# Mutating a minibinder against Transmembrane protein 254

Target, Transmembrane protein 254: MNDFFKSPHLMWWILVPVALLINFMTWYDAHWFGQFGVSGKFLELLGVRFPSFFIATNLFALIAHLGESMYSLKLCNLLRISRNNTLKWMLQTFILGYPSLRILLSRNVMSRHR

Starting binder: SEEELEELKKERRELLKKMGAKAREMEALLAIILAVVEAGPSPENEKKLKIAIKAFLKAFSEFKKLFARLDKVMSEIEDIEEAQ

Folding the sequences together gives this model.
Amino acid sequence: MNDFFKSPHLMWWILVPVALLINFMTWYDAHWFGQFGVSGKFLELLGVRFPSFFIATNLFALIAHLGESMYSLKLCNLLRISRNNTLKWMLQTFILGYPSLRILLSRNVMSRHR
Amino acid sequence: SEEELEELKKERRELLKKMGAKAREMEALLAIILAVVEAGPSPENEKKLKIAIKAFLKAFSEFKKLFARLDKVMSEIEDIEEAQ
């Protein structure tokens, strides 16, 4: 009955992929950042000195996004969202993580208090 | 309402301005941190590094609070505009 699909504001669609790319590149090729001023040289230092940290944060991000996407499936079932929109929610939540999931969470809270 | 929407848009502009200023403060602190690291280890340099890192983390905490408010403001603007 309450079928819907909603995207977080555009800032999240830019911020999350850029952050994930920076985190991946800091592990994959930290020296590439050395050309981008003070902030880039700081990332280069971190990636060269602490590569295991960035391996761990990349894995954590992947696992967290997968977990959040799977949880979004549970929430979509509880909210009786259509199959087509459930797939959209799972994909969006896998890409964006919590910014997407929190929309479902807030709708679930509102539906329990209605 | 149209009045609420305009007040939210004004807050968004002010938040972006404050966040830009904080980001520049954070970058200046990074420059200090890098310079202290390049100067090498010493008891004096370790004290300078600790102070600079603490200042950076405080600035970052303030930036995060501004971002959290910006996120709410932008979501509210979108909700109002979609209802129109």

All structures and binding effects here are inferred by computation rather than measured.

## D71→A and E82→R

Binder D71, on helix 2, hydrogen-bonds to target H9 and W12, rests against W12 and forms a salt bridge with R102. Binder E82 only grazes target K6.

The two mutations are predicted to leave the binder holding the target far less tightly, and no reliable complex emerges. The likely cause is that alanine cannot make the aspartate's polar bonds, though arginine near target K6 may add repulsion. The starting design remains the template, the best design so far and the basis for the next variant.

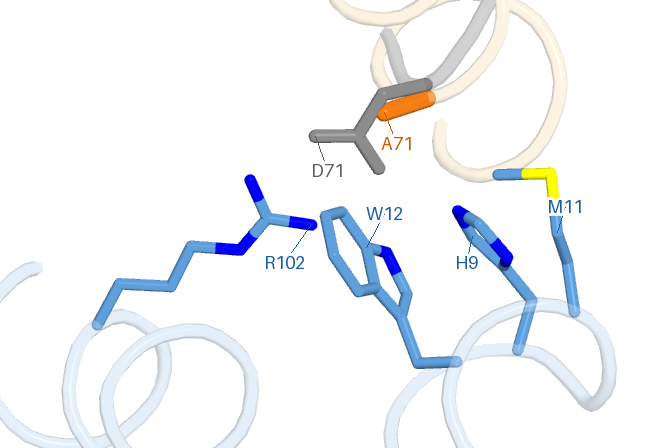
D71→A overlaid on the earlier pose near target H9, M11, W12 and R102, with the old side chain gray, the new one orange and target residues blue. Each close-up shows one of several predicted models, with close polar atoms joined by dashes; only those that persist from model to model count as bonds in the text.

## E78→Q

Binder E78, on helix 2, lies against H9 in a target loop.

The predicted effect on affinity is strongly beneficial. Q78 keeps that contact and adds hydrogen bonds to the backbone of target S7 and H9. An amide can donate as well as accept hydrogen bonds, which probably suits exposed backbone better than a carboxylate does. This variant becomes the template.

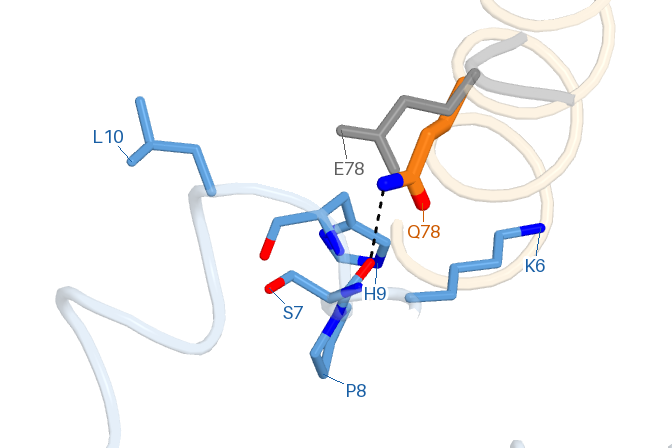
E78→Q beside target K6, S7, P8, H9 and L10.

## R13→K, E62→Q and S75→D

Binder R13 and E62 make no lasting target contact, while S75 brushes target H9 and R102.

With these mutations introduced, computed affinity holds about steady, and the template stays. D75 gains a salt bridge with target R102, but the cost of stripping water from the charges may cancel its benefit.

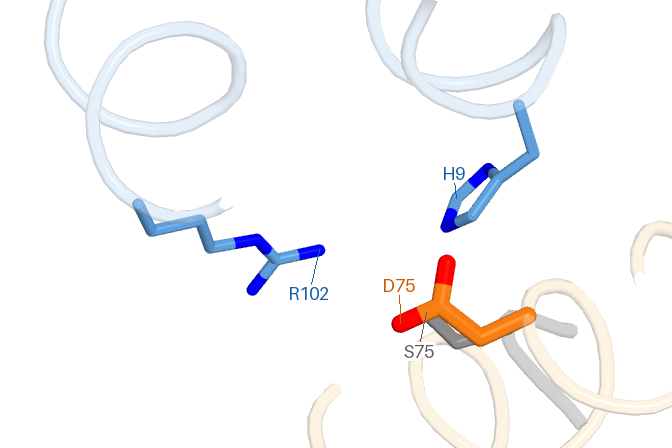
S75→D with target H9 and R102.

## E27→T and L34→K

On helix 1, binder E27 touches target V38 and hydrogen-bonds to S39. Binder L34 sits against target K41 and F42.

With both mutations in place, the binder is expected to fall far short of the template, and it cannot be placed with confidence. Lysine probably fares badly beside a phenyl ring and another positive charge, although losing E27 may also matter.

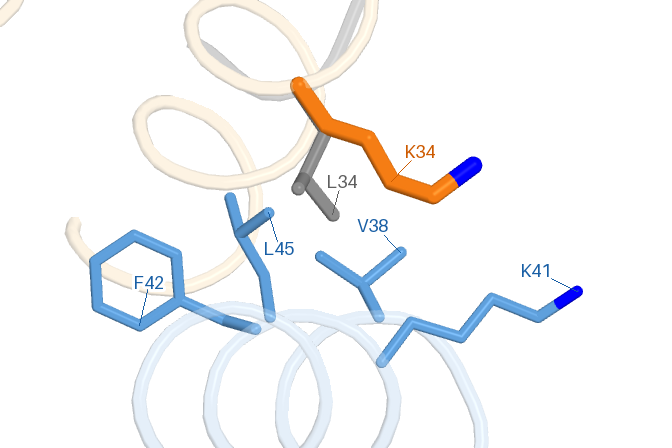
L34→K overlaid on the earlier pose, with target V38, K41, F42 and L45.

## M74→S

Binder M74, on helix 2, lies across target H9 and M11.

For this mutation, the model expects binding to fall. S74 still meets H9 but loses M11, and the template's salt bridge from binder E82 to target K6 disappears too. Serine is presumably too short and polar to replace methionine's hydrophobic contact.

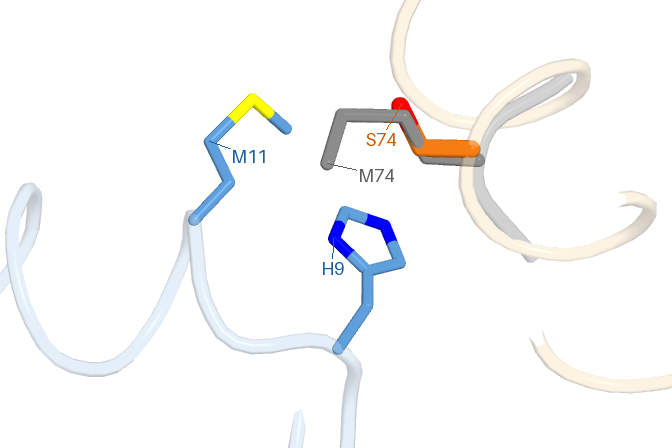
M74→S with target H9 and M11.

## A23→F and L30→A

On helix 1, binder A23 has no stable partner, and L30 leans on target F42.

The modelled interaction gains strength over the template, so both mutations carry forward. F23 only skims target S39, while A30 still touches F42. Binder I33 and F56 now also reach target F42, and binder V37 reaches target L45. The smaller residue at 30 may let its neighbours settle closer, but its effect is not separated from that of F23.

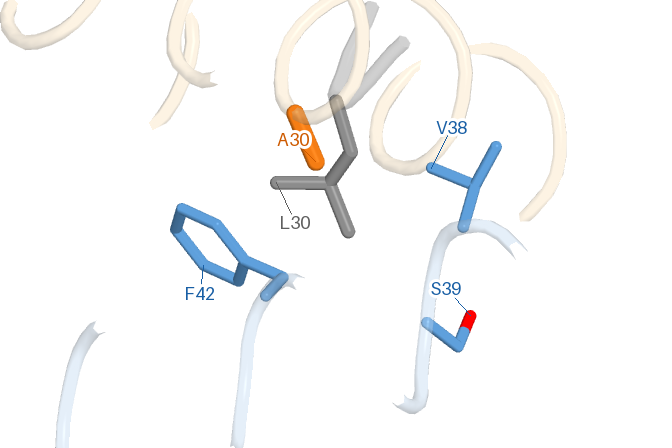
L30→A with target V38, S39 and F42.

## A31→S, D71→H and E82→G

Binder A31 touches target V38, D71 bonds with target H9, W12 and R102, and E82 pairs with target K6.

In the prediction, these mutations leave binding much looser, with no dependable arrangement of the chains. Histidine is bulkier than aspartate and lacks its negative charge, so it plausibly disrupts the polar network. Serine's added polarity and glycine's missing side chain could contribute.

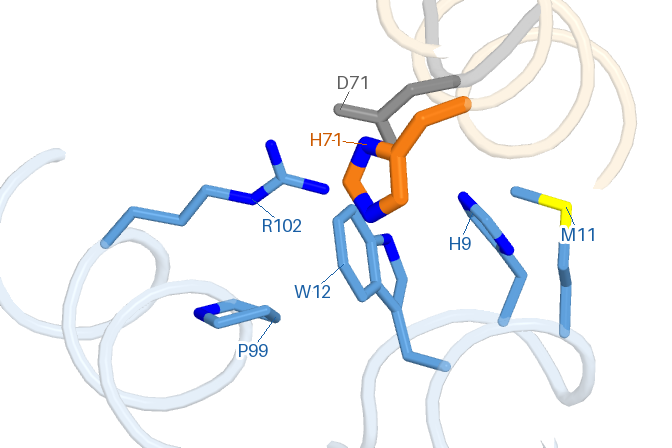
D71→H overlaid on the earlier pose, with target H9, M11, W12, P99 and R102.

## A31→I, F56→S and D71→E

Binder A31 and F56 contact target V38 and F42, respectively, while D71 links target H9, W12 and R102.

The expected effect on affinity is severely detrimental, and the binder's placement becomes uncertain. Glutamate keeps the charge but may be too long for the same bonds. Crowding at 31 or lost aromatic packing at 56 could equally be responsible.

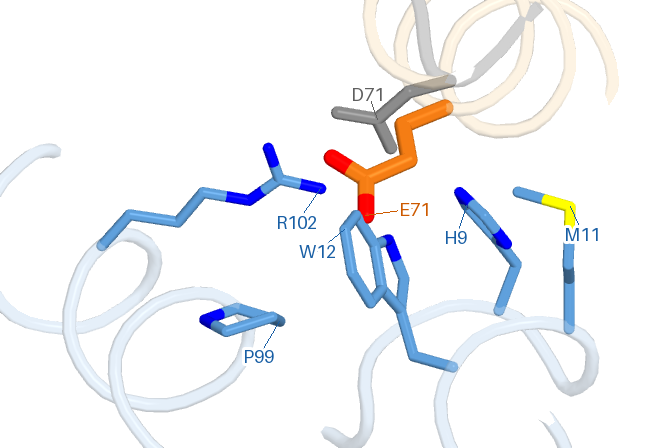
D71→E overlaid on the earlier pose, with target H9, M11, W12, P99 and R102.

## E27→D, Q78→S and E82→G

Binder E27 hydrogen-bonds to target S39, Q78 holds the backbone of target S7 and H9, and E82 forms a salt bridge with target K6.

With these mutations introduced, predicted affinity falls sharply, and no trustworthy complex results. Every replacement is shorter, so the old partners may be out of reach.

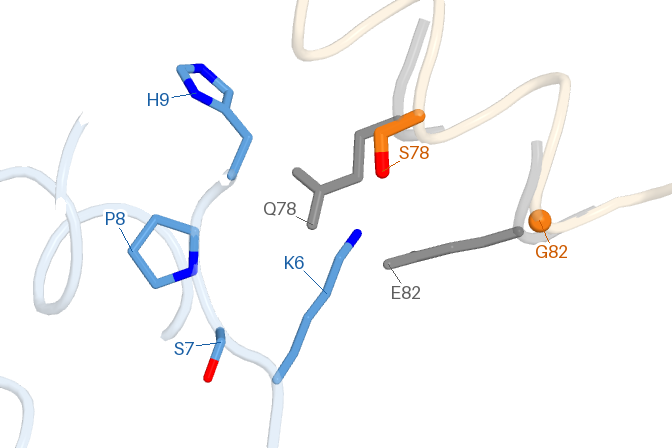
Q78→S and E82→G with target K6, S7, P8 and H9.

## A30→L, M74→L and Q78→Y

Binder A30 meets target F42, M74 covers target H9 and M11, and Q78 bonds to the target loop's backbone.

With all three in place, the binder is predicted to underperform the template by a wide margin. L30 and L74 keep the same partners. Y78 rests on target K6 and H9 but forfeits the backbone bonds. Although binder S75 gains a hydrogen bond to H9, binder I33, L34 and V37 lose target F42, K41 and L45, respectively. The missing amide and looser helix 1 packing probably both count.

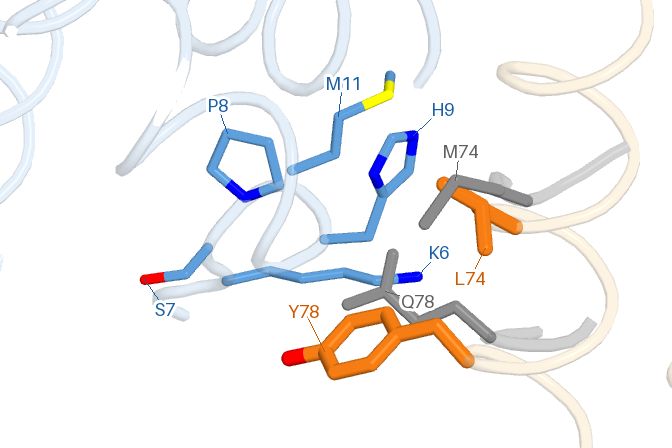
Q78→Y and M74→L with target K6, S7, P8, H9 and M11.

## I53→A

Binder I53, on helix 2, makes no persistent contact with the target.

Here the model expects binding to hold. A53 makes none either, which likely explains the indifference. The template keeps I53.

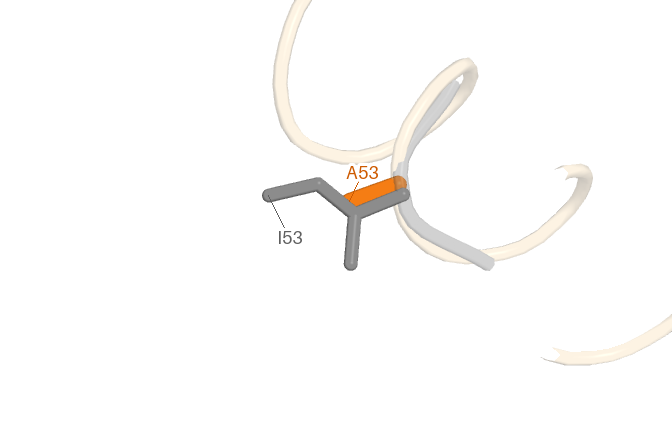
I53→A, with no target residue near enough to draw.

## L34→E, F67→I and L70→F

Binder L34 contacts target K41, F42 and L45. Binder F67 nestles against target M11, W12 and L15, and L70 also touches M11.

These mutations are expected to leave the binder attached far less tightly, and no convincing binding geometry is found. A charge at 34 probably suits this largely hydrophobic surface poorly, as suspected for lysine. Reshaping 67 and 70 may also spoil the fit around target M11.

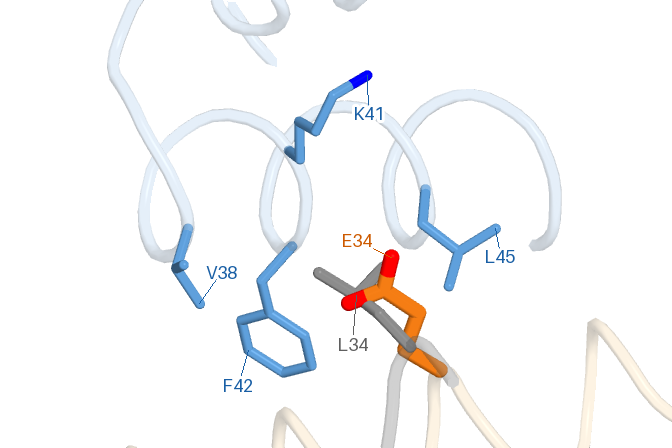
L34→E overlaid on the earlier pose, with target V38, K41, F42 and L45.

## L29→H, K64→G and S75→T

Binder L29 and K64 have no consistent target partners, and S75 lightly touches target H9 and R102.

The computed effect on affinity is beneficial, and this variant becomes the template. H29 and G64 remain unengaged, and T75 is as peripheral as the serine. The contacts do not explain the gain.

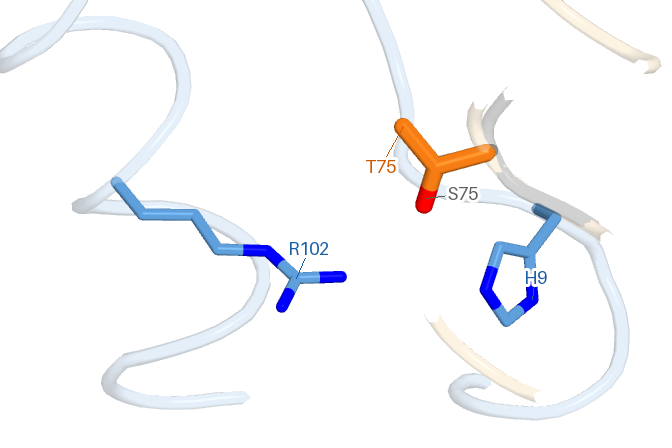
S75→T with target H9 and R102.

## L70→S, T75→R and Q78→M

Binder L70 rests on target M11, T75 grazes target H9 and R102, and Q78 bonds to the backbone of target S7 and H9.

With these in place, the modelled binder trails the template badly and has no well-defined position. Methionine cannot replace the amide's hydrogen bonds, serine offers little hydrophobic surface, and arginine may repel target R102. Any of these could explain the loss.

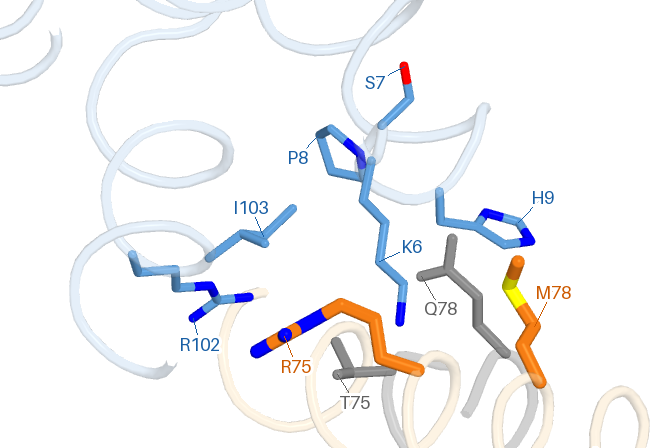
Q78→M and T75→R with target K6, S7, P8, H9, R102 and I103.

## F23→I, A30→L and E76→M

Binder F23 skims target S39, A30 touches target F42, and E76 has no regular contact.

For this set, the model expects binding to fall. I23 and M76 do not engage the target. L30 keeps F42, but binder I33 and F56 lose it, and binder V37 loses target L45. This reverses the contacts gained with A23→F and L30→A, supporting the idea that leucine holds its neighbours away.

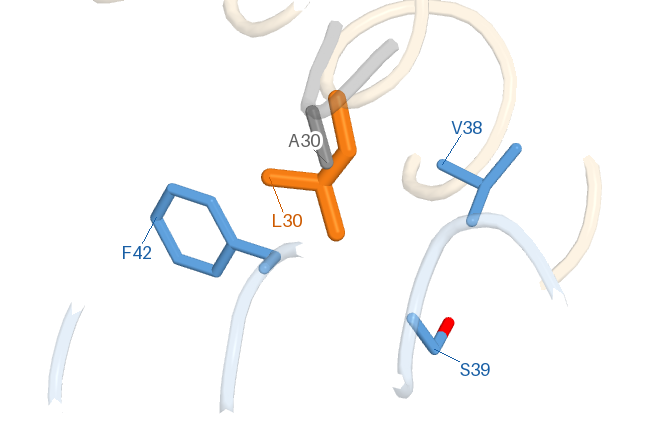
A30→L with target V38, S39 and F42.

## D79→E

Binder D79, near the end of helix 2, forms a salt bridge with target K6.

The predicted interaction keeps roughly the strength of the template, which retains D79. E79 only brushes K6, suggesting that this salt bridge contributes little.

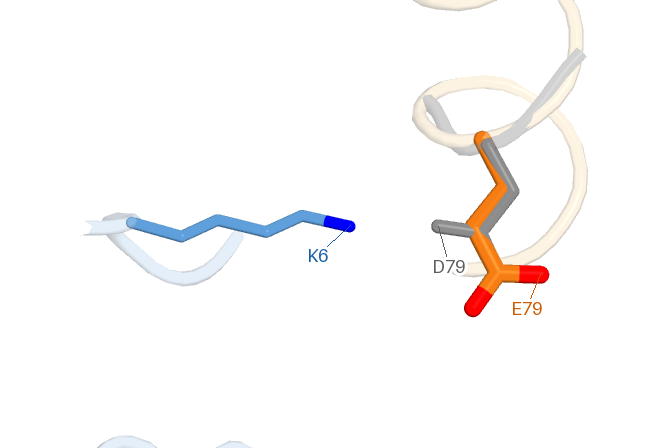
D79→E with target K6.

## What the predictions favor

The best design carries A23→F, L29→H, L30→A, K64→G, S75→T and E78→Q. It has a confidently modelled interface and is predicted to bind far better than the start.

Final binder: SEEELEELKKERRELLKKMGAKFREMEAHAAIILAVVEAGPSPENEKKLKIAIKAFLKAFSEFGKLFARLDKVMTEIQDIEEAQ

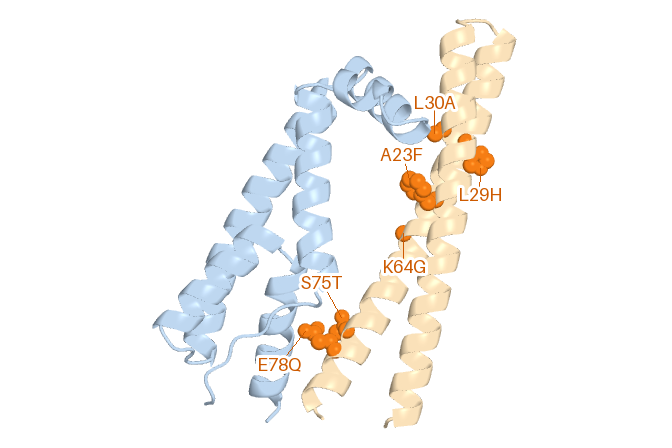
The whole final complex, with the target pale blue, the binder pale orange and side chains that differ from the start as orange spheres.

Around the target's K6–H9 loop, the predictions favor well-matched polar groups on binder helix 2. Glutamine at 78 has the clearest support, since it was tested alone. Aspartate at 71 ties together target H9, W12 and R102, and every variant replacing it fares much worse, though each carries other mutations. Salt bridges from binder 75 or 79 seem to matter little.

Against the target helices, the predictions favor hydrophobic side chains. Binder F67, L70 and M74 cover the surface around target M11, while binder A31, I33, L34, V37 and F56 cover target V38, F42 and L45. A small alanine at binder 30, introduced alongside F23, appears to make room for that packing. The changes to avoid in the binder are a charge at 34, bulk at 30, a short polar residue at 74, and loss of the hydrogen bonds from 71 and 78.